# Side-chain recognition between a minibinder and VirS

The target is VirS, a bacterial virulence-regulating transcriptional regulator of the AraC/XylS family.

Target sequence: MDHRLAGRPIDHADPETKRIATKYLESQYLPSDATLSERVVGLARRLLPTGQCSAEAIADQLDMHPRTLQRRLAAEGLRCHDLIERERRAQAARYLAQPGLYLSQIAVLLGYSEQSALNRSCRRWFGMTPRQYRAYGRVSGR

Starting minibinder: NEENDGVSKEERREHRLQRKAHHQVLAEIKRKGLTTKKEINAATERIAAQNGMSPQRTRDLKRMIRIALAMQ

Folding the sequences together gives this model.
Amino acid sequence: MDHRLAGRPIDHADPETKRIATKYLESQYLPSDATLSERVVGLARRLLPTGQCSAEAIADQLDMHPRTLQRRLAAEGLRCHDLIERERRAQAARYLAQPGLYLSQIAVLLGYSEQSALNRSCRRWFGMTPRQYRAYGRVSGR
Amino acid sequence: NEENDGVSKEERREHRLQRKAHHQVLAEIKRKGLTTKKEINAATERIAAQNGMSPQRTRDLKRMIRIALAMQ
């Protein structure tokens, strides 16, 4: 923190935190030209860490009845649950690559009600526990 | 012991507490448009206190909030 600029108030805020928080707030708006499936994935990304990511919650955010959402996605050959699972898997891979996160913290960030749910999901997605997946990534990253 | 038996009652309770506070902080950041470290830390500390969290868990919550914001 450089305080050499006399006569100018120095913001004590971490500039990186301001940048990250601003980008997070901007990400809370859907692009105006997004397809329905893109809007669903974007909402899943935002709702997962809240623990409240469901087809019902996504439909509510879209101002749409859940049956209408399901019908429109089905017309595209998609299911809301599958889009949510795909996004959760992608976020899990990103968090597991972070060396400073405990598995319990990753479960919170993914919106799981308990850590055992993360373990079950990783076995389903990757064929291994989150601990094993993380160890495998360390070997590969050399 | 088996992997499923490695999660204690204390760990499950800690997970629920951390998850609740984490959700509340993110909701407040969105609702109030908080962007500065001072604002975010103040909201985090207030919410952590409301949930009876220790100073150590409050520091951990601050780190997790920063990660959640950065990974979006």
């Amino acid at each position: 923190m450089d305080h050499r600029l006399a006569g100018r108030p120095i913001d004590h805020a971490d500039p990186e935190t301001k940048r990250i928080a601003t980008k997070y707030l901007e990400s809370q708006y859907l692009p105006s030209d997004a397809t329905l499936s893109e809007r669903v994935v974007g909402l899943a990304r935002r709702l997962l860490p809240t623990g409240q990511c469901s087809a019902e919650a996504i439909a509510d955010q879209l101002d749409m009845h859940p049956r209408t959402l399901q019908r429109r996605l089905a017309a595209e050959g998609l299911r809301c649950h599958d889009l949510i699972e795909r996004e959760r898997r992608a976020q899990a891979a990103r968090y597991l690559a972070q060396p400073g996160l405990y598995l319990s913290q990753i479960a919170v960030l993914l919106g799981y009600s308990e850590q055992s749910a993360l373990n079950r999901s990783c076995r389903r997605w990757f064929g291994m526990t989150p601990r094993q997946y993380r160890a495998y990534g360390r070997v590969s990253g050399r | 012991n088996e992997e499923n038996d490695g999660v204690s009652k204390e760990e499950r309770r800690e997970h629920r507490l951390q998850r609740k506070a984490h959700h509340q902080v993110l909701a407040e950041i969105k609702r109030k448009g908080l962007t500065t470290k001072k604002e975010i830390n103040a909201a985090t500390e207030r919410i952590a206190a409301q949930n009876g969290m220790s100073p150590q868990r409050t520091r951990d919550l601050k780190r997790m909030i920063r990660i959640a914001l950065a990974m979006q």

All structures and binding outcomes described here are computed predictions, not measurements.

## H22F, K37L and M71Q

The first variant changes one residue in each binder helix: H22F in helix 1, K37L in helix 2 and M71Q in helix 3. The starting design cannot be placed reliably on the target, so the old contacts are unknown. Binding is expected to increase greatly, and the variant becomes the reference.

F22 lies against target P49, V108 and L109, L37 meets target D14 and T17, and Q71 hydrogen-bonds to target Y95. A phenyl ring plausibly suits the nonpolar patch better than histidine, although any of the three substitutions may contribute.

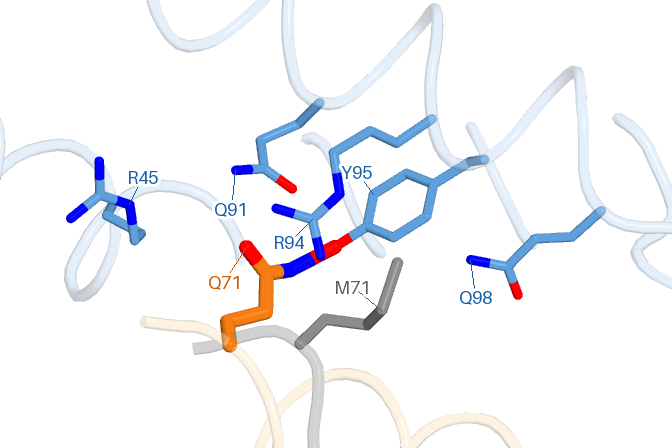
M71Q, with the old side chain in gray, the new one in orange, and target residues including Q91, R94 and Y95 in blue. The close-ups each come from a single predicted structure, whose polar contacts are dashed; the text follows the consensus of the predictions, so the two can differ.

## G33T and R63V

G33T alters a loop residue without a steady partner. R63V replaces a helix 3 arginine that rests on target G100 and L101 and hydrogen-bonds to the G100 backbone. With this pair, the predicted association deteriorates sharply.

No dependable pose remains. Valine is short, β-branched and poorly suited to helices, while replacing glycine may strain the loop; either could be responsible.

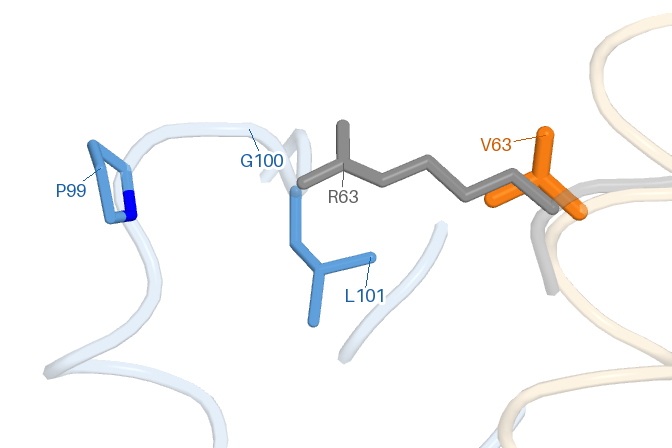
R63V beside target P99, G100 and L101.

## E11K, E39L, D60P and Q72M

Binder E11 in helix 1 forms a salt bridge with target R131, E39 in helix 2 has no regular partner, D60 in helix 3 hydrogen-bonds to target Q105, and the terminal Q72 grazes target K23 and R45. With E11K, E39L, D60P and Q72M, modelled affinity sinks far below the reference.

K11 and L39 make no lasting contact, P60 bonds to target Q105 through its backbone, and M72 meets target R46. The binder shifts, losing contacts at its D5, V7 and H15. Charge reversal and a helical proline are both plausible liabilities.

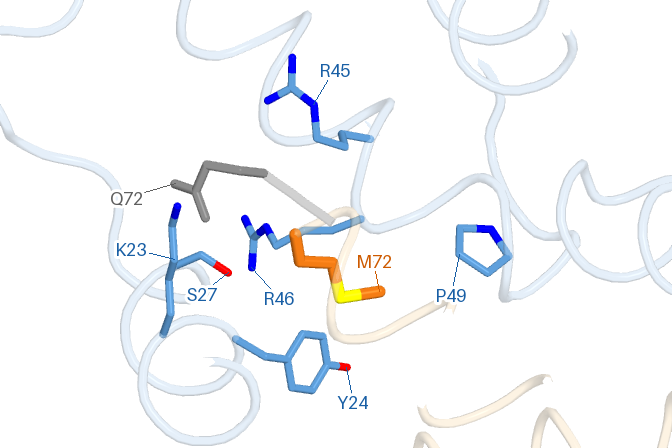
Q72M with target K23, R45 and R46.

## F22Q, L34F and D60H

F22Q replaces the ring covering target P49, V108 and L109. L34F enlarges a loop residue that brushes target A21 and L25, and D60H changes the partner of target Q105. Relative to the reference, computed binding deteriorates severely.

The variant finds no reliable placement. Polar glutamine probably covers the hydrophobic patch poorly, though its effect is not isolated.

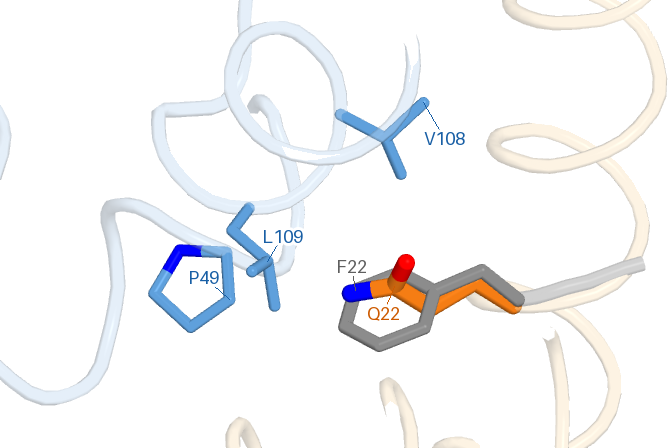
F22Q, overlaid on the reference pose, with target P49, V108 and L109.

## Q18R, L37V, D60P and L69F

Binder Q18 in helix 1 and D60 hydrogen-bond to target S104 and Q105, respectively. Binder L37 touches target D14 and T17, and L69 in helix 3 touches target I20 and Y24. In the prediction, the Q18R, L37V, D60P and L69F variant looks like a much worse binder than the reference.

Its pose is too uncertain to assign contacts. Proline lacks a backbone amide hydrogen and may disturb helix 3, one of several possible causes.

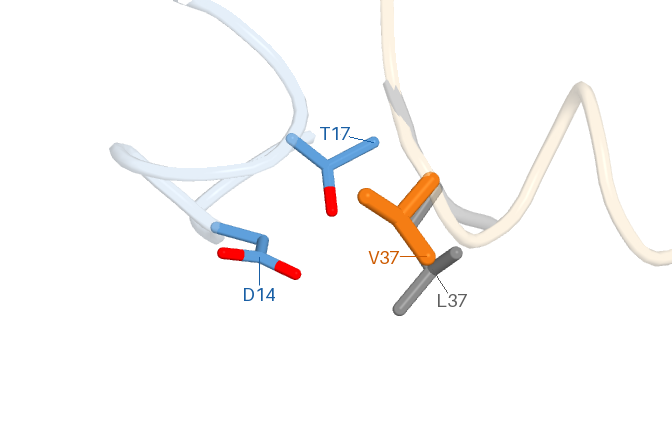
L37V, overlaid on the reference pose, with target D14 and T17.

## E11L and Q72L

E11L removes the carboxylate paired with target R131, and Q72L replaces the glutamine skimming target K23 and R45. This binder is predicted to be a far weaker hit than the reference.

L72 settles against target Y24 and R45, but L11 finds no partner, and binder D5, V7 and H15 lose contacts. As with Q72M, added packing at the C-terminus accompanies loosening at the other end. The substitutions' separate effects are unresolved.

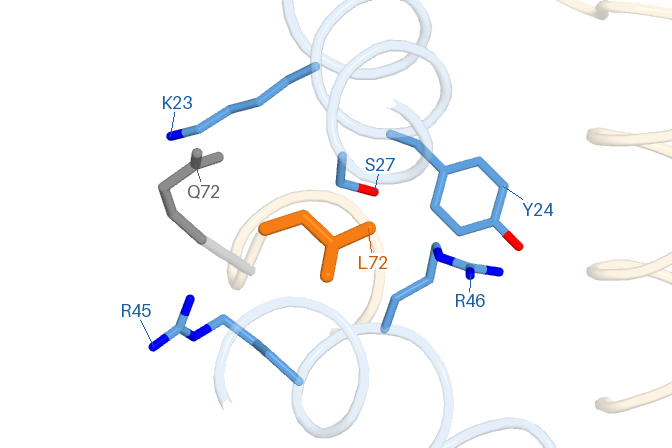
Q72L near target K23, Y24 and R45.

## L34F, R63V and M64Q

L34F alters the loop near target A21 and L25, R63V the contact with target G100 and L101, and M64Q a helix 3 methionine lying on target Q105 and V108. Once all three are made, binding is expected to decrease greatly.

No trustworthy pose emerges. Shortening one side chain and making its neighbor polar may deprive helix 3 of useful packing surface.

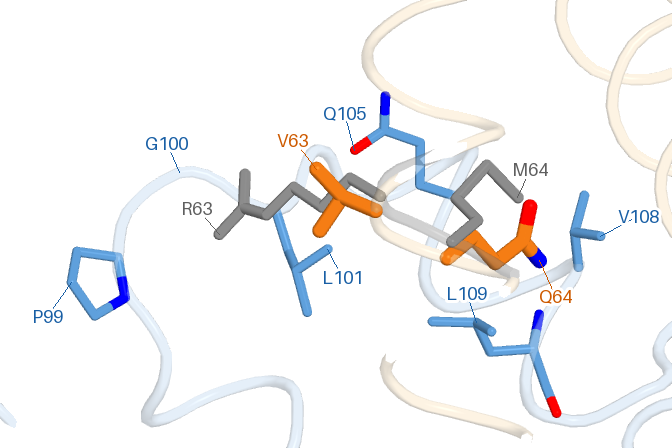
R63V and M64Q, overlaid on the reference pose, with target L101, Q105 and V108.

## I29Q and K30Y

In helix 1, I29Q replaces a residue resting on target Y24, and K30Y one that just reaches target Q28. With these substitutions, the modelled association seems to deteriorate.

Y30 meets target T22, but Q29 has no stable contact, the pose moves, and binder Q71 loses its hydrogen bond to target Y95. The new aromatic contact apparently does not compensate for the rearrangement.

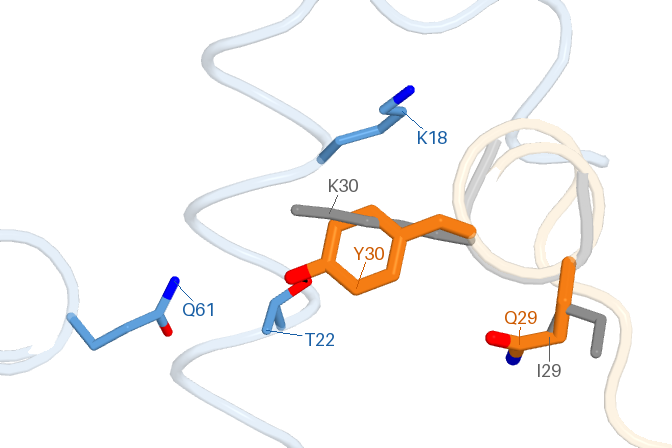
K30Y and I29Q near target K18, T22 and Q61, with the old binder overlaid on the new pose.

## D5G, I29Y, I40V and R63Y

Binder D5, in the N-terminal loop, touches target S116 and bonds through its backbone to target N119. Binder I29 meets target Y24, I40 in helix 2 grazes target A21, and R63 engages target G100 and L101. With D5G, I29Y, I40V and R63Y, predicted affinity falls far below the reference.

Y63 keeps the packing without the hydrogen bond, and the other new residues lack steady contacts. The pose shifts, costing binder H15 and Q71 contacts as well, so the damage may be distributed.

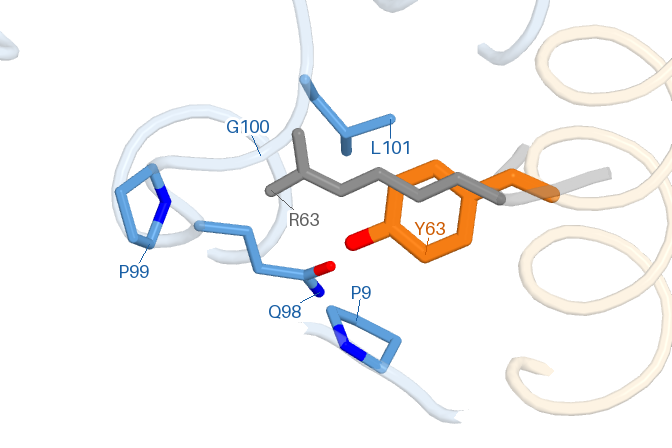
R63Y beside target P99, G100 and L101.

## H15F and R63M

H15F replaces a helix 1 histidine that sits among target S104, A107, V108, S113, E114 and Q115 and hydrogen-bonds to the target Y112 backbone. R63M replaces the arginine at target G100 and L101. Computed binding improves greatly, and this variant becomes the reference.

F15 keeps the same packing partners, and M63 lies on target L101. Both old hydrogen bonds disappear, as does the one from binder Q71 to target Y95. Nonpolar side chains may fill these sites at a lower desolvation cost, though neither substitution is tested alone.

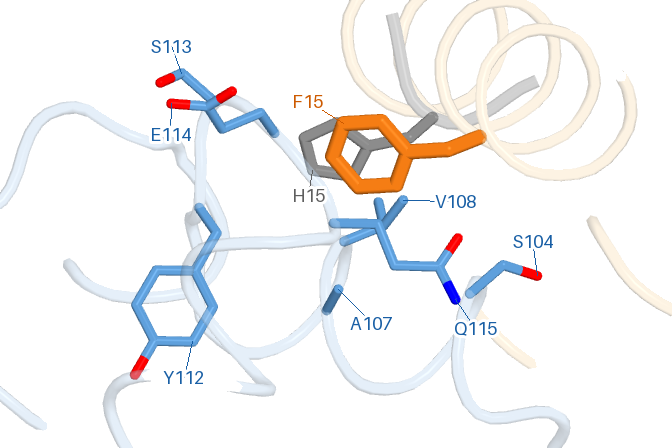
H15F among target S104, A107, V108 and Y112 through Q115.

## E11D and F15I

E11D shortens a residue that now only brushes target Q115, and F15I replaces the ring seated between target S104 and Q115. The modelled variant looks like a much worse binder than the reference.

D11 has no steady partner, and I15 retains only target S104. In the shifted pose, binder K30 gains target Q28, while binder R19 and A68 lose contacts. Isoleucine probably cannot fill the space that a flat ring occupies.

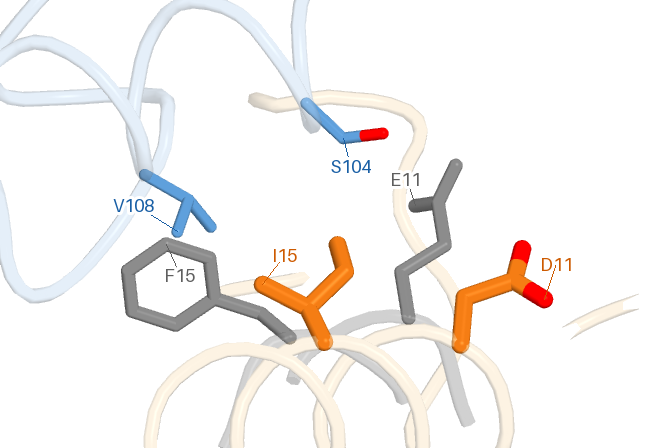
F15I and E11D with target S104 and V108, the old binder overlaid on the new pose.

## I29L, T36S, N41D and I67L

I29L in helix 1, T36S in a loop and N41D in helix 2 change residues without steady contacts in the reference. I67L alters a helix 3 residue touching target Y95, L101 and L109. This binder is predicted to be a stronger hit and becomes the reference.

L67 keeps target L101 and L109, and the other three remain unengaged. Binder E11 regains its salt bridge with target R131, and Q71 meets target Q91. Leucine's greater helix propensity may help, but the contacts single out no cause.

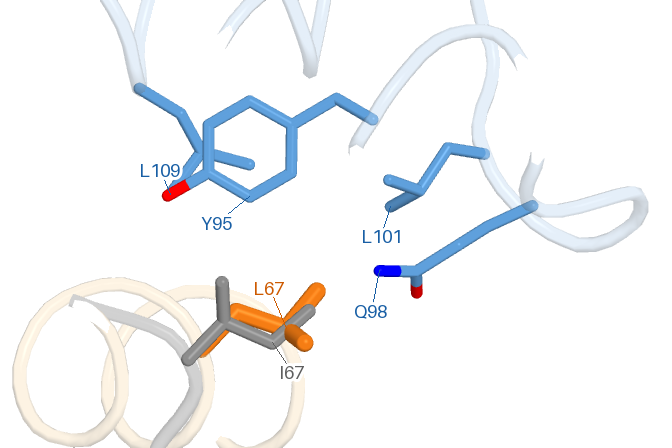
I67L with target Y95, L101 and L109, the old binder overlaid on the new pose.

## V7A and L67A

V7A trims a loop residue lying on target Q115 and S116, and L67A trims the leucine on target L101 and L109. Binding is expected to stay about level, and the reference is kept.

A7 disengages, and A67 retains only target L101. As the pose moves, binder D5, E11 and D60 lose polar interactions, while binder T35, M63 and Q71 gain packing against target L25, G100 and R94, respectively. These gains may offset the losses.

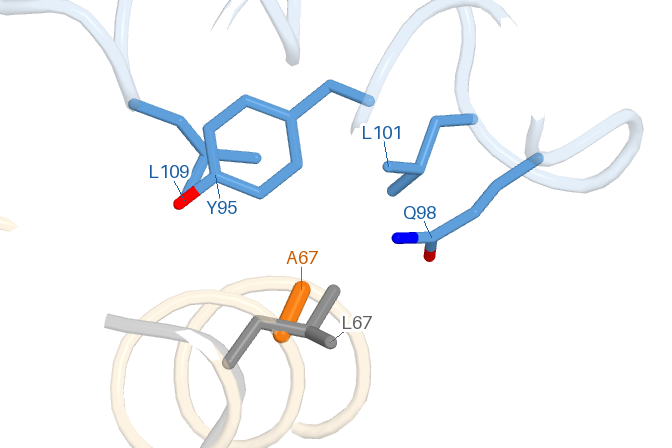
L67A near target Y95, L101 and L109.

## L37S and R66A

L37S replaces the leucine touching target T17, and R66A removes a helix 3 arginine with no regular partner. The predicted association seems to hold, and the reference is unchanged.

Neither new residue engages the target, and binder Q71 loses its packing with target Y95. The helix 2 contact appears dispensable here.

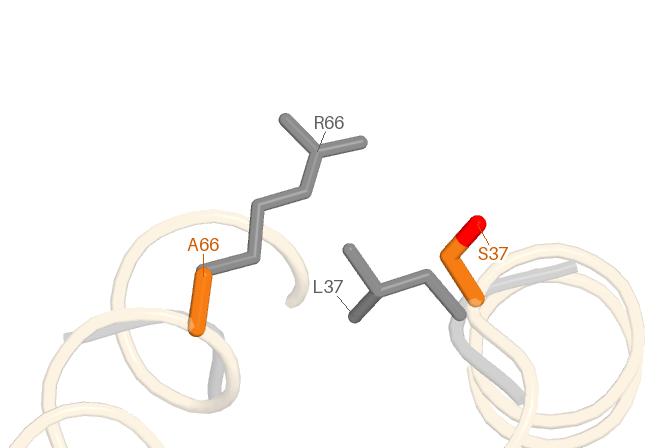
L37S and R66A, with the old binder overlaid on the new pose and no target residue close enough to draw.

## E11D, R19K, M64Q and R66E

Binder E11 pairs with target R131, and R19 in helix 1 touches target V108 and hydrogen-bonds to the target Y112 backbone. Binder M64 covers target Q105 and V108, while R66 is free. With E11D, R19K, M64Q and R66E, computed affinity drops far below the reference.

D11 only grazes target Q115, K19 keeps its packing but loses the hydrogen bond, and E66 stays free. Q64 touches target Q105 and L109 and bonds to the Q105 backbone. The pose shifts, and binder L26, L67 and Q71 lose contacts. Losing the guanidinium at 19 and burying an amide at 64 may both be costly.

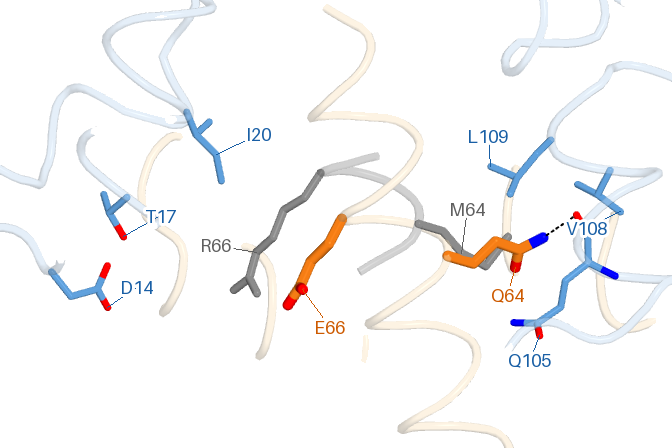
M64Q and R66E with target residues including Q105, V108 and L109.

## F15Y, A68W, L69F and Q71D

F15Y adds a hydroxyl to the ring beside target A107 and V108. In helix 3, A68W enlarges a residue against target P49, L69F alters one skimming target I20, and Q71D shortens one that touches target Q91 and Y95 and hydrogen-bonds to target R94. Relative to the reference, predicted binding deteriorates steeply.

Y15 bonds to the backbone of target A107, V108 and Y112, W68 stays on target P49, D71 forms a salt bridge with target R94, and F69 is unengaged. The pose moves, however, and binder E11, R19 and L67 lose contacts. Added bulk may displace the helices despite the new polar bonds.

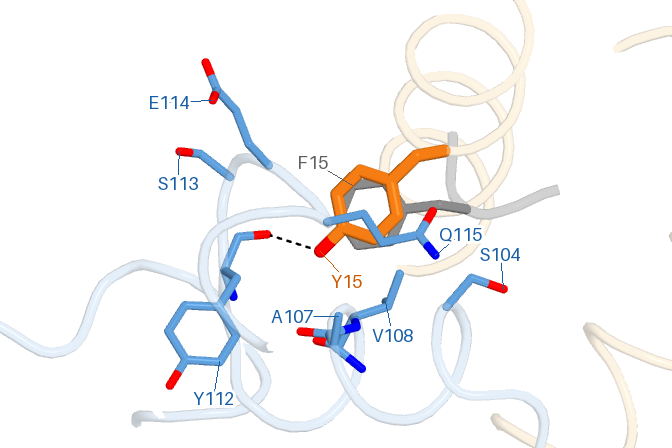
F15Y among target A107, V108, Y112 and their neighbors.

## E11L, H23Q, R66T and Q71E

E11L removes the partner of target R131, and H23Q replaces a helix 1 residue that touches target T50 and bonds to the target P49 backbone. R66T changes a free position, and Q71E the contact with target Q91, R94 and Y95. The modelled variant looks like neither a better nor a worse binder, so the reference stays.

Q23 touches target T50 and bonds to its backbone. E71 keeps its packing and forms a salt bridge with target R94, perhaps offset by repulsion from target E87. L11 and T66 are unengaged, and binder D5 and V7 lose contacts as the pose shifts. The bridge to target R131 therefore seems inessential in this setting.

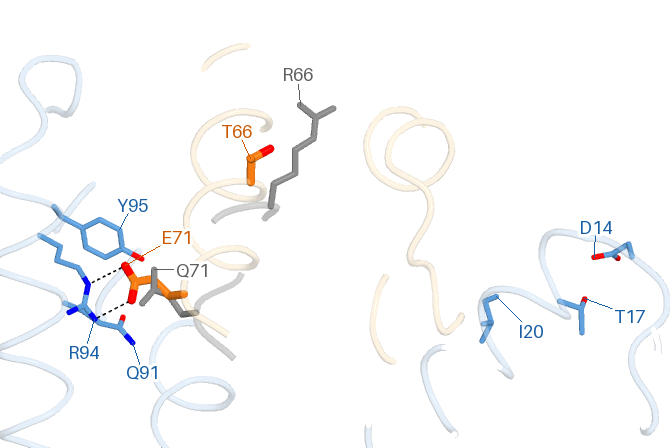
Q71E and R66T with target residues including Q91, R94 and Y95.

## What the predictions favor against VirS

The best design overall carries H15F, H22F, I29L, T36S, K37L, N41D, R63M, I67L and M71Q. It is predicted to bind far better than the starting design, with a confidently modelled interface.

Final sequence: NEENDGVSKEERREFRLQRKAFHQVLAELKRKGLTSLKEIDAATERIAAQNGMSPQRTRDLKMMIRLALAQQ

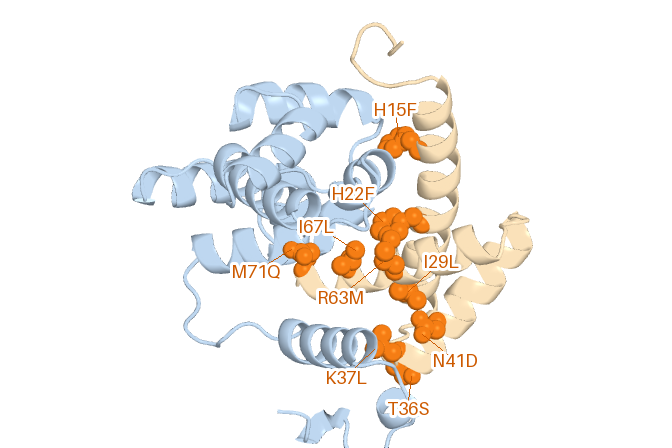
The final complex, with the target in pale blue, the binder in pale orange and side chains that differ from the start as orange spheres.

The predictions favor a largely nonpolar face formed by binder helices 1 and 3, although the grouped substitutions make each preference an inference. Helix 1 suits phenylalanine at 15, beside target A107, V108 and S113 through Q115, and at 22, over target P49, V108 and L109. Binder L26 extends this surface to target T50. Helix 3 suits methionine at 63 and 64, leucine or alanine at 67 and a small residue at 68, together covering target P49, L101, Q105 and V108.

Polar side chains are favored around this core: arginine at binder position 19 for the target Y112 backbone, a hydrogen-bond donor at 23 for the target P49 or T50 backbone, and glutamine or glutamate at 71 for target R94. Binder positions 7, 37 and 66 tolerate change, and the salt bridge from binder E11 can sometimes be spared.

The substitutions to avoid are those that accompany large predicted losses: a polar residue at binder position 22 or 64, isoleucine at 15, valine at 63, proline at 60, extra bulk at 15 or 68, and a hydrophobic residue at 72. Additional hydrogen bonds do not appear to rescue a design whose nonpolar core is displaced.